The target is a RidA family protein from Kordiimonadales.

Target sequence: MRVSNPLARLRMGGVFAALLLMISNVATADGSRQTATPIIPDAQWQKIYEDYGFSPALLIGDTVHVSGIIVRLKGEGTYEERYAAGLRGTFAFLERLIEPTGATLDDIIEMTSFHTDIAKQLPTILSVRKSLMNKPHPAWTAVGTTGLADPNGQTEIKFLIKLKPRATNVGR

Starting minibinder sequence: MESPFEELLDDFQNMTGFSLPPDLIADYREIYDDYMNSDQSEEDEEEYLRRLSEFHDKVMAAR

In silico complex, binder last:
């Protein structure tokens, strides 16, 4: 006997219902990451997400986890001027990336920066960061490294963002 | 000031961690320009995504 509708057999007993629950349980992806939302600004970044297998940013609960962003030298001039321009470019990209969440740079609660030359780079990144953010300052760890994935990279920065509570301050 | 494509290229390289050689930059620019100058219909977007997949394969092979 061939059954054209697999659900037609569900009436026959609780054993079949228990078996369906067992099958469902085996096939379900149920880790904590399954409750997270990738932050993907446009169709190009959707394709990068699919092909490179990482989220540009990942929202879970009220926190946004941003993938590391490499700072490269930009423009003309001294090393310091080109490094500062690269930093401003990185923060500008971060602003565009997190815009869908309603977050701003003042919602950054933690930065971790990996430096190819920390002694040379630290004064400039401090100055640029302070020019872009209001107090209180974010938590910050800065360390030296022997290299980044891109040999042209000067610094890589990982950001953690906490979203503002939903607005309850109407009229303040 | 950077053009919209130069900004896109910087964002791509900084997030993926790979500086593109000139021939791949040219490919990426062509794909971007063709889509941005199109009507951006559902059909245009499908073609754009197909070309991006081929481009990503080339980038991975060039690493």
């Amino acid at each position: 006997m061939r059954v054209s509708n697999p659900l037609a057999r569900l009436r026959m007993g609780g054993v079949f219902a228990a078996l369906l629950l067992m099958i469902s349980n085996v096939a379900t992806a149920d880790g904590s990451r399954q409750t997270a939302t990738p932050i993907i600004p446009d169709a190009q970044w959707q394709k990068i997400y699919e092909d490179y297998g990482f989220s540009p940013a990942l929202l879970i609960g009220d926190t946004v986890h941003v993938s590391g962003i490499i700072v490269r030298l930009k423009g003309e001039g001294t090393y310091e001027e080109r490094y500062a321009a690269g930093l401003r470019g990185t923060f500008a990209f971060l602003e565009r990336l997190i815009e869908p969440t309603g977050a701003t740079l003042d919602d950054i609660i933690e930065m971790t920066s990996f430096h190819t030359d920390i002694a040379k780079q630290l004064p400039t990144i401090l100055s640029v960061r302070k020019s872009l953010m209001n107090k209180p300052h974010p938590a910050w760890t800065a360390v030296g490294t022997t290299g980044l994935a891109d040999p042209n990279g000067q610094t890589e920065i990982k950001f953690l963002i906490k979203l503002k509570p939903r607005a309850t301050n109407v009229g303040r | 000031m950077e053009s919209p494509f130069e900004e896109l290229l910087d964002d791509f390289q900084n997030m993926t961690g790979f500086s593109l050689p000139p021939d791949l930059i040219a490919d990426y620019r062509e794909i971007y320009d063709d889509y941005m100058n199109s009507d951006q219909s559902e059909e245009d977007e499908e073609e754009y995504l197909r070309r991006l997949s081929e481009f990503h394969d080339k980038v991975m092979a060039a690493r």

All structures and binding outcomes here are computed predictions, and none has been measured in an experiment.

The first mutant carries L8E and Q13L, both in the binder's first helix, and the modelled interaction is essentially unchanged. Binder L8 rests against target Q44, which the glutamate only grazes, while leucine at 13 lies against target R72 much as the glutamine does. Elsewhere, binder F12 and F18 gain contact with target Y52, and binder S19 loses some hydrogen bonding. These shifts may offset one another. The starting design remains the incumbent, the design on which the next mutant is built.

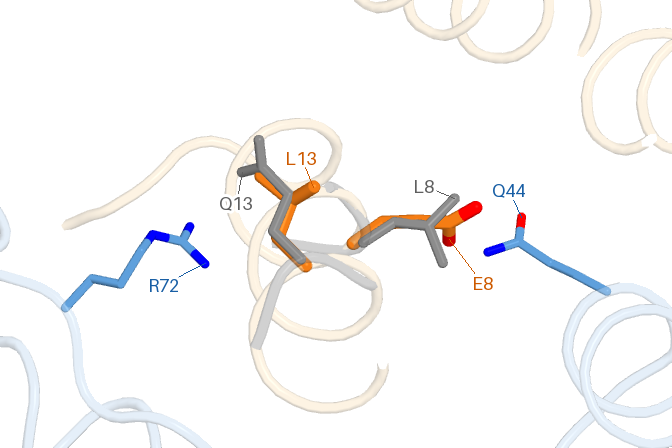
L8E and Q13L beside target Q44 and R72, with old side chains in gray, new ones in orange and target residues in blue. Only one of the repeated predictions is pictured each time, with dashes for its possible hydrogen bonds; only those that persist from model to model count as bonds in the text.

Y28H, in the second helix, makes no appreciable difference by the score. The tyrosine both leans on target Q44 and hydrogen bonds to it, whereas histidine keeps only the hydrogen bond. A smaller polar ring therefore seems adequate here, but the replacement is not carried forward.

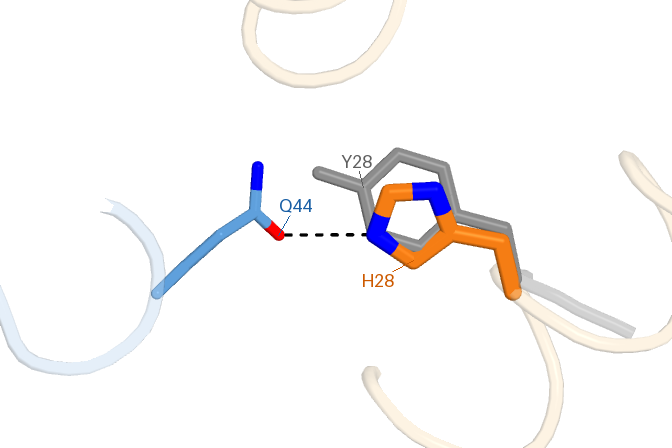
Y28H next to target Q44.

With M15S in the first helix, the modelled interface deteriorates. The methionine reaches into a largely hydrophobic pocket lined by target W45, F54, P56, S67, I69 and F93, and serine retains only W45. A long, flexible, nonpolar side chain can mould itself to such a cavity, while a short hydroxyl group probably leaves it mostly empty. M15 stays.

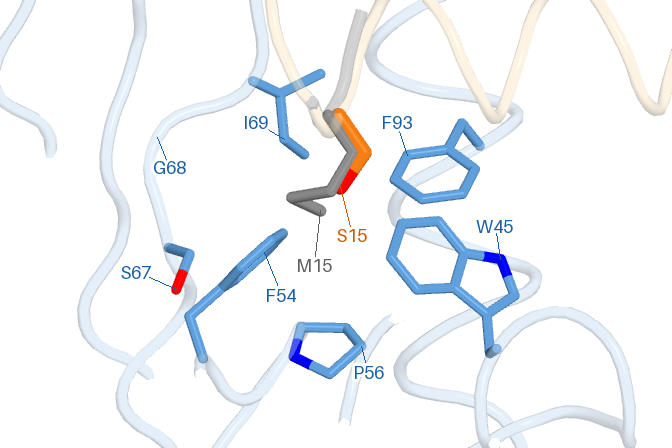
M15S among target W45, F54, P56, S67, G68, I69 and F93.

The next mutant pairs F12L in the first helix with S19T in the following loop, and it is inferior by the score. Leucine still meets target I48, as the phenylalanine does. Threonine keeps the side-chain hydrogen bonds to target D150 and N152, but the bond from its backbone to D150 is lost. Either the smaller hydrophobic group or the extra branching in the loop could be responsible, and neither replacement is kept.

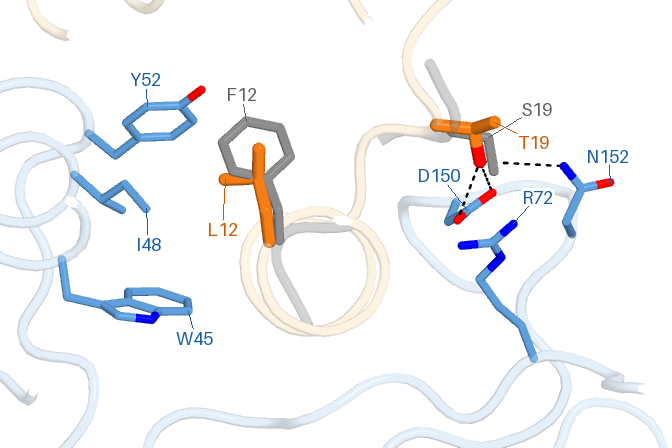
F12L and S19T with target W45, I48, Y52, R72, D150 and N152.

Q13D makes the modelled interaction much weaker. The incumbent's glutamine lies along target R72, but the mutant cannot be placed reliably on the target, so there are no new contacts to compare. An acid beside an arginine looks attractive on paper. However, aspartate is short, favors helices less than glutamine or leucine does, and adds charge to an already acidic stretch of the binder, any of which might contribute. Q13 is retained.

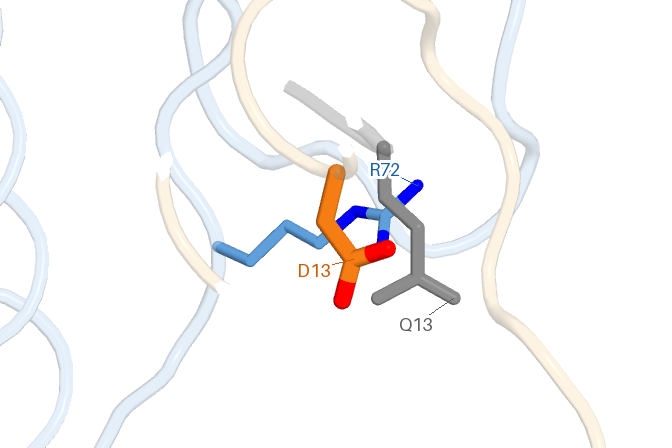
Q13D and target R72.

Y48L, in the third helix, is expected to hurt binding. The tyrosine only brushes target Q44, yet with leucine the arrangement of the complex becomes uncertain. So light a contact does not explain the result, although the ring may help hold the binder's own helices together. The incumbent stands.

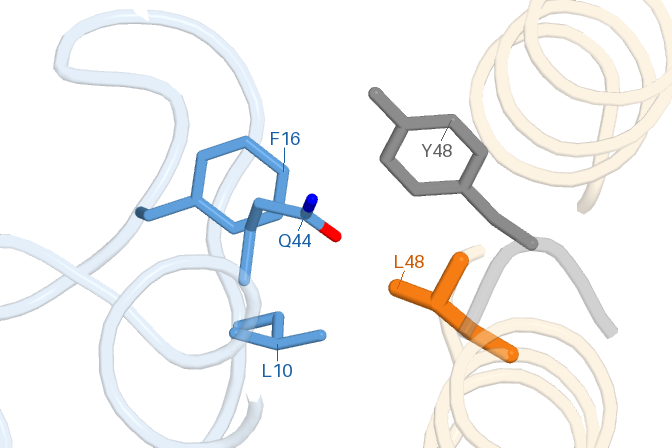
Y48L with target L10, F16 and Q44.

Back in the first helix, Q13Y is inferior to the incumbent by the score. Tyrosine keeps the glutamine's contact with target R72, but binder N14 no longer rests on target I70, and binder S19 loses its hydrogen bond to target N152. The bulky ring may unsettle its neighbors, and the mutant is set aside.

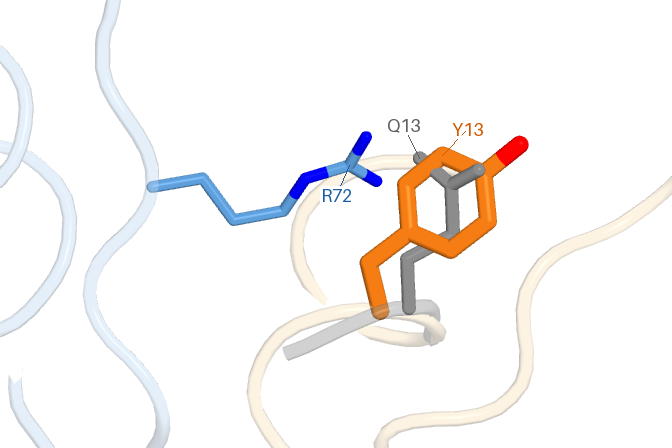
Q13Y alongside target R72.

One position along, N14S improves the modelled interface. Both asparagine and serine hydrogen bond to the backbone of target I70, through their own backbone and through their side chain. Only the asparagine's packing against I70 disappears. Since no contact is gained, the reason is uncertain, but serine may satisfy the same backbone groups with less crowding. This mutant becomes the incumbent.

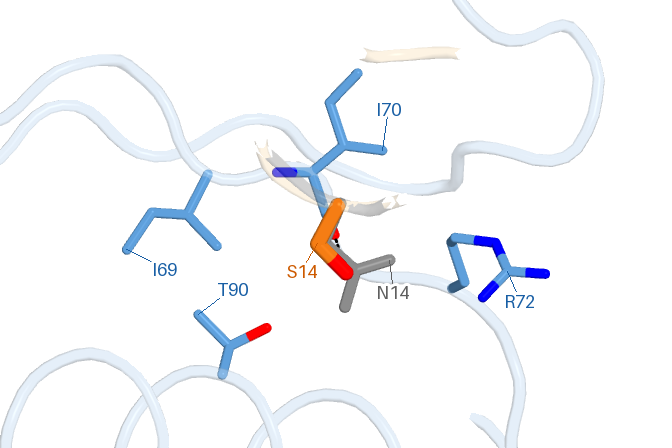
N14S with target I69, I70, R72 and T90.

On this new background, Y28A weakens the modelled interaction. The tyrosine's hydrogen bond to target Q44 goes, and alanine makes no lasting contact with the target. Binder H56 also trades a hydrogen bond with target D51 for one with target Y52. Given that histidine is tolerated, position 28 appears to need a polar side chain long enough to approach Q44. Alanine is not adopted.

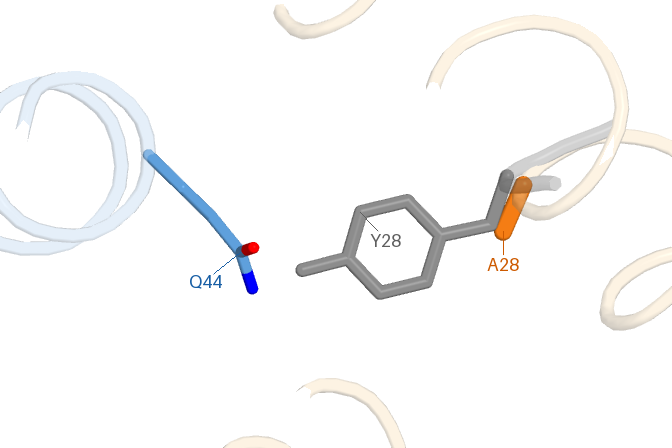
Y28A near target Q44.

The replacement E7F, in the first helix, is expected to hurt. Glutamate lies against target R96 and forms a salt bridge with it, while phenylalanine preserves the packing without the charge pairing. No other contact changes, which points to the lost salt bridge as the likely cost. E7 remains.

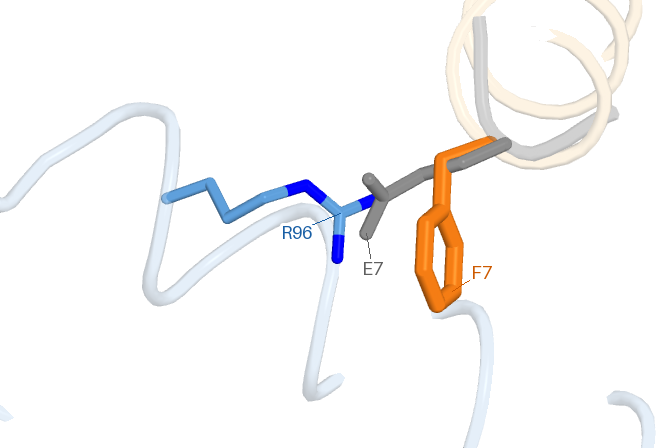
E7F facing target R96.

When D11I in the first helix is combined with M60Y in the third, the modelled interface deteriorates. Isoleucine keeps the aspartate's contact with target F93 and adds target W45, but gives up the salt bridge to target R96. Nearby, binder M15 slips away from target F54 and S67. At position 60, tyrosine only skims target Y52, against which the methionine sits well. The cost could come from either site, and both replacements are dropped.

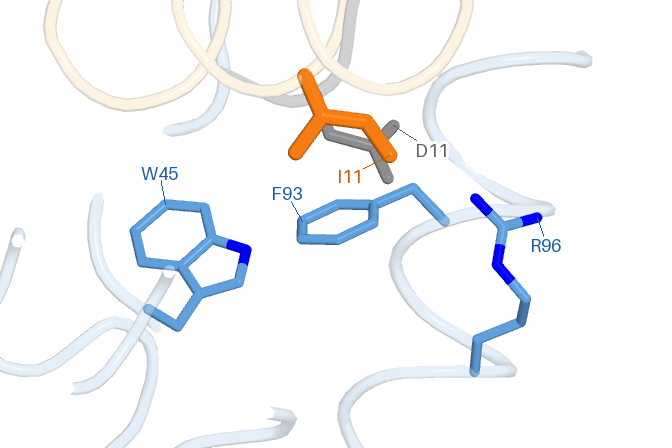
D11I with target W45, F93 and R96.

V59F, near the end of the third helix, comes out inferior by the score. Valine and phenylalanine alike make only glancing contact with target Y52, so the larger ring adds no real packing. Binder S19 loses its backbone hydrogen bond to target D150, but the contacts offer no clear explanation. The incumbent keeps its valine.

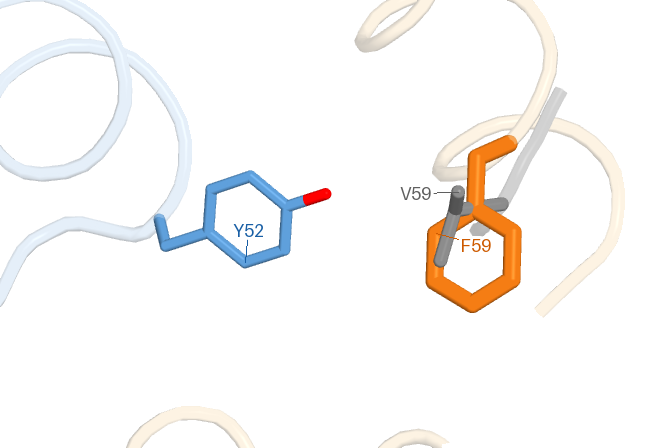
V59F near target Y52.

The modelled interaction gets weaker with the charge reversal D11R. Arginine still touches target F93, but the salt bridge to target R96 is gone, and binder E7 stops packing against that residue. Binder S19 also loses its hydrogen bond to target R72 and its backbone bond to target D150. A long, positive side chain plausibly repels or displaces R96, and D11 is retained.

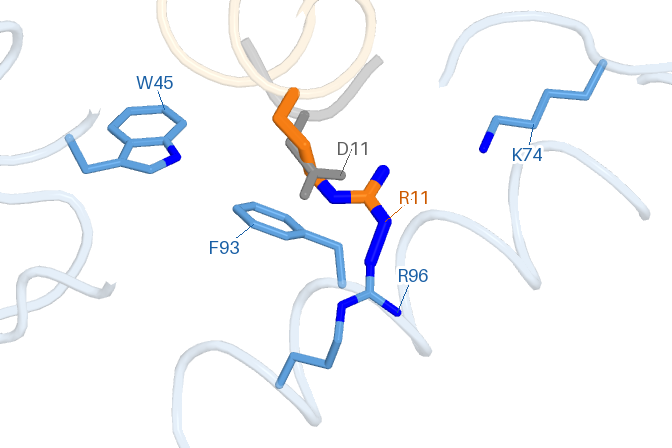
D11R among target W45, K74, F93 and R96.

Together, L8A and D10M in the first helix are expected to hurt binding. Alanine falls short of target Q44, which the leucine contacts. The incumbent's D10 forms salt bridges with target R72 and K74, whereas methionine merely rests against K74. Because an earlier mutant loses L8 without evident harm, the missing charge is the likelier cause, though this pair cannot establish it. Neither replacement goes forward.

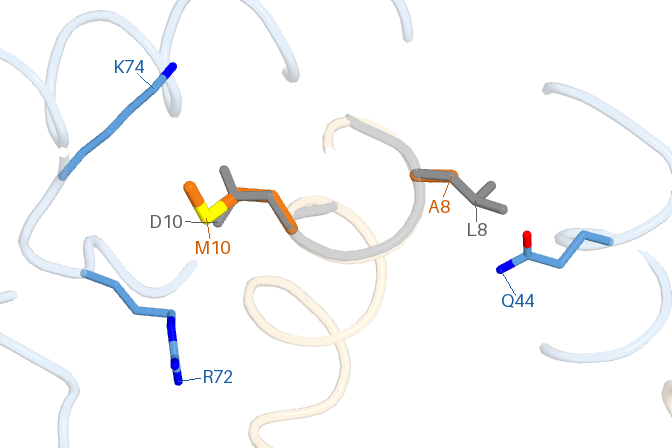
L8A and D10M with target Q44, R72 and K74.

D11S leaves the design about level by the score. Serine gives up the salt bridge to target R96, but stays against target F93 and gains both packing and a hydrogen bond with target W45. Meanwhile, binder E7 loses its hold on R96, and binder M15 loses contact with target I69. The new bond may compensate, suggesting that a small polar residue at 11 can work with either W45 or R96 as its partner. The incumbent is unchanged.

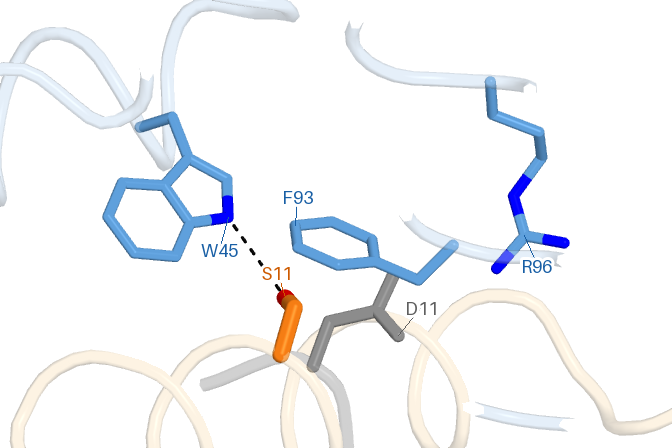
D11S beside target W45, F93 and R96.

In the binder's N-terminal loop, E2D is expected to neither help nor hurt. Both acids form a salt bridge with target K74, and the loop is presumably flexible enough to absorb the difference in length. E2 stays in place.

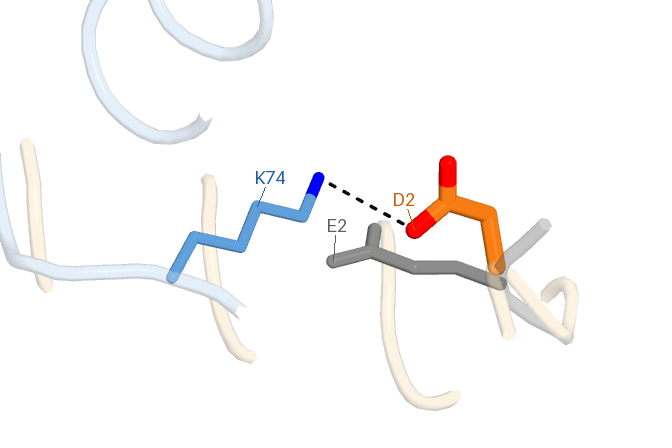
E2D and target K74.

With Y28Q, the modelled interaction gets stronger. The tyrosine hydrogen bonds to target Q44, while glutamine makes only slight contact with it in this model, so the local contacts do not account for the gain. Farther away, binder F18 settles against target Y52 and binder H56 adds a backbone hydrogen bond with it, although binder S19 loses its backbone bond to target D150. A slimmer side chain that retains polarity and reach may let the binder seat better. The incumbent now carries N14S and Y28Q.

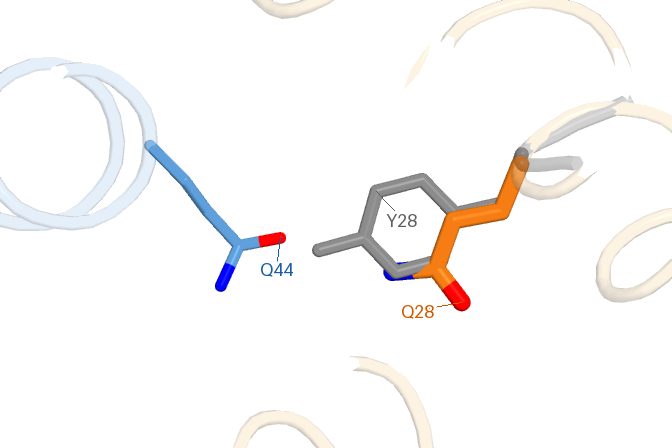
Y28Q alongside target Q44.

A mutant with E43A and L49G, both in the third helix, is superior by the score. Binder position 43 has no persistent target contact before or after. Binder L49 lies against target A43 and K47, whereas glycine scarcely reaches K47, and binder Y48 now takes up the contact with target A43. Glycine usually destabilizes a helix, but removing the leucine may make room for the neighboring ring. The loss of a negative charge at binder position 43 could also matter, so the credit cannot be assigned. Both replacements join the incumbent.

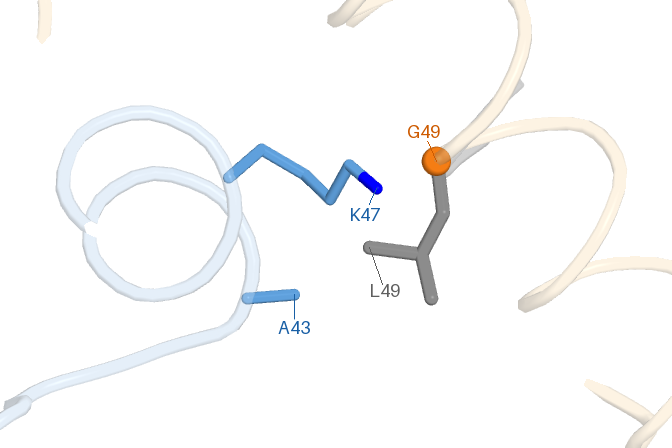
L49G with target A43 and K47.

The loop replacements S3L and S38T leave the modelled interface about as good as before. Neither serine has a stable target contact. Leucine at 3 reaches target R96, while threonine at 38 stays out of the interface. The new contact may be cancelled by losses nearby, since binder E7 no longer lies against R96 and binder E2 loses its salt bridge to target K74. The pair is not adopted.

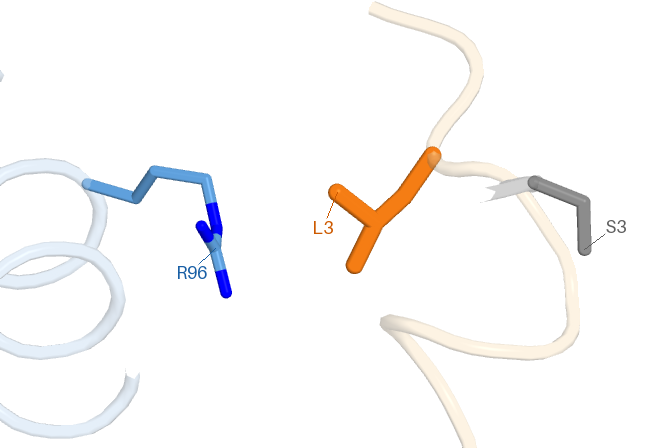
S3L near target R96, with the old binder laid onto the new pose.

The best design overall carries N14S, Y28Q, E43A and L49G. It is far superior to the starting design by the score, and its interface is predicted with confidence.

Final sequence: MESPFEELLDDFQSMTGFSLPPDLIADQREIYDDYMNSDQSEADEEEYGRRLSEFHDKVMAAR

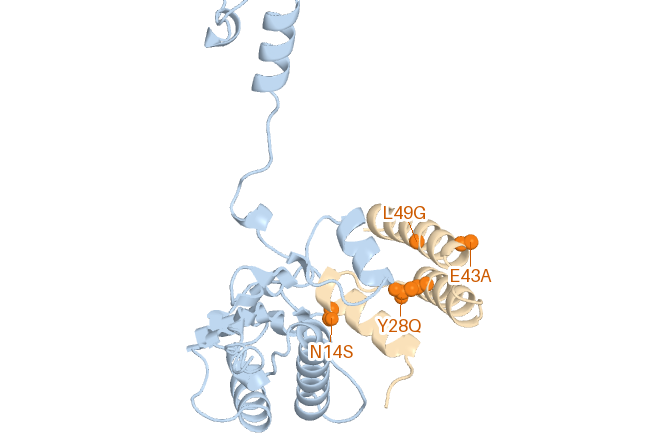
The whole final complex, with the target in pale blue, the binder in pale orange and side chains that differ from the start as orange spheres.

Against this target, the predictions favor a first helix with a hydrophobic center and polar flanks. Binder M15 supplies a long nonpolar side chain for the pocket around target W45, F54, I69 and F93, and binder F12 covers target I48 and Y52. Acids at binder positions 2 and 10 pair with target K74, and those at 7 and 11 with target R96, though serine is tolerated at 11. At binder position 14, a small serine is preferred against the backbone of target I70, while glutamine at 13 suits the contact with target R72.

Beyond that helix, binder S19 hydrogen bonds to target R72, D150 and N152. Position 28 favors a polar side chain with some reach, and in the final model its glutamine does hydrogen bond to target Q44. In the third helix, binder L52, S53, H56 and M60 cover the patch formed by target K47, I48, D51 and Y52, although none is tested alone. Binder Y48 is worth keeping, and glycine at 49 is favored in combination with alanine at 43.

The predictions argue most strongly against aspartate at binder position 13. They also disfavor trimming M15 to serine or position 28 to alanine, placing a positive charge at 11, and introducing aromatic bulk at 7, 13 or 59. Every mutant that improves the modelled interface makes side chains smaller, which suggests relieving crowding around the site while keeping the pocket filled and the charges paired.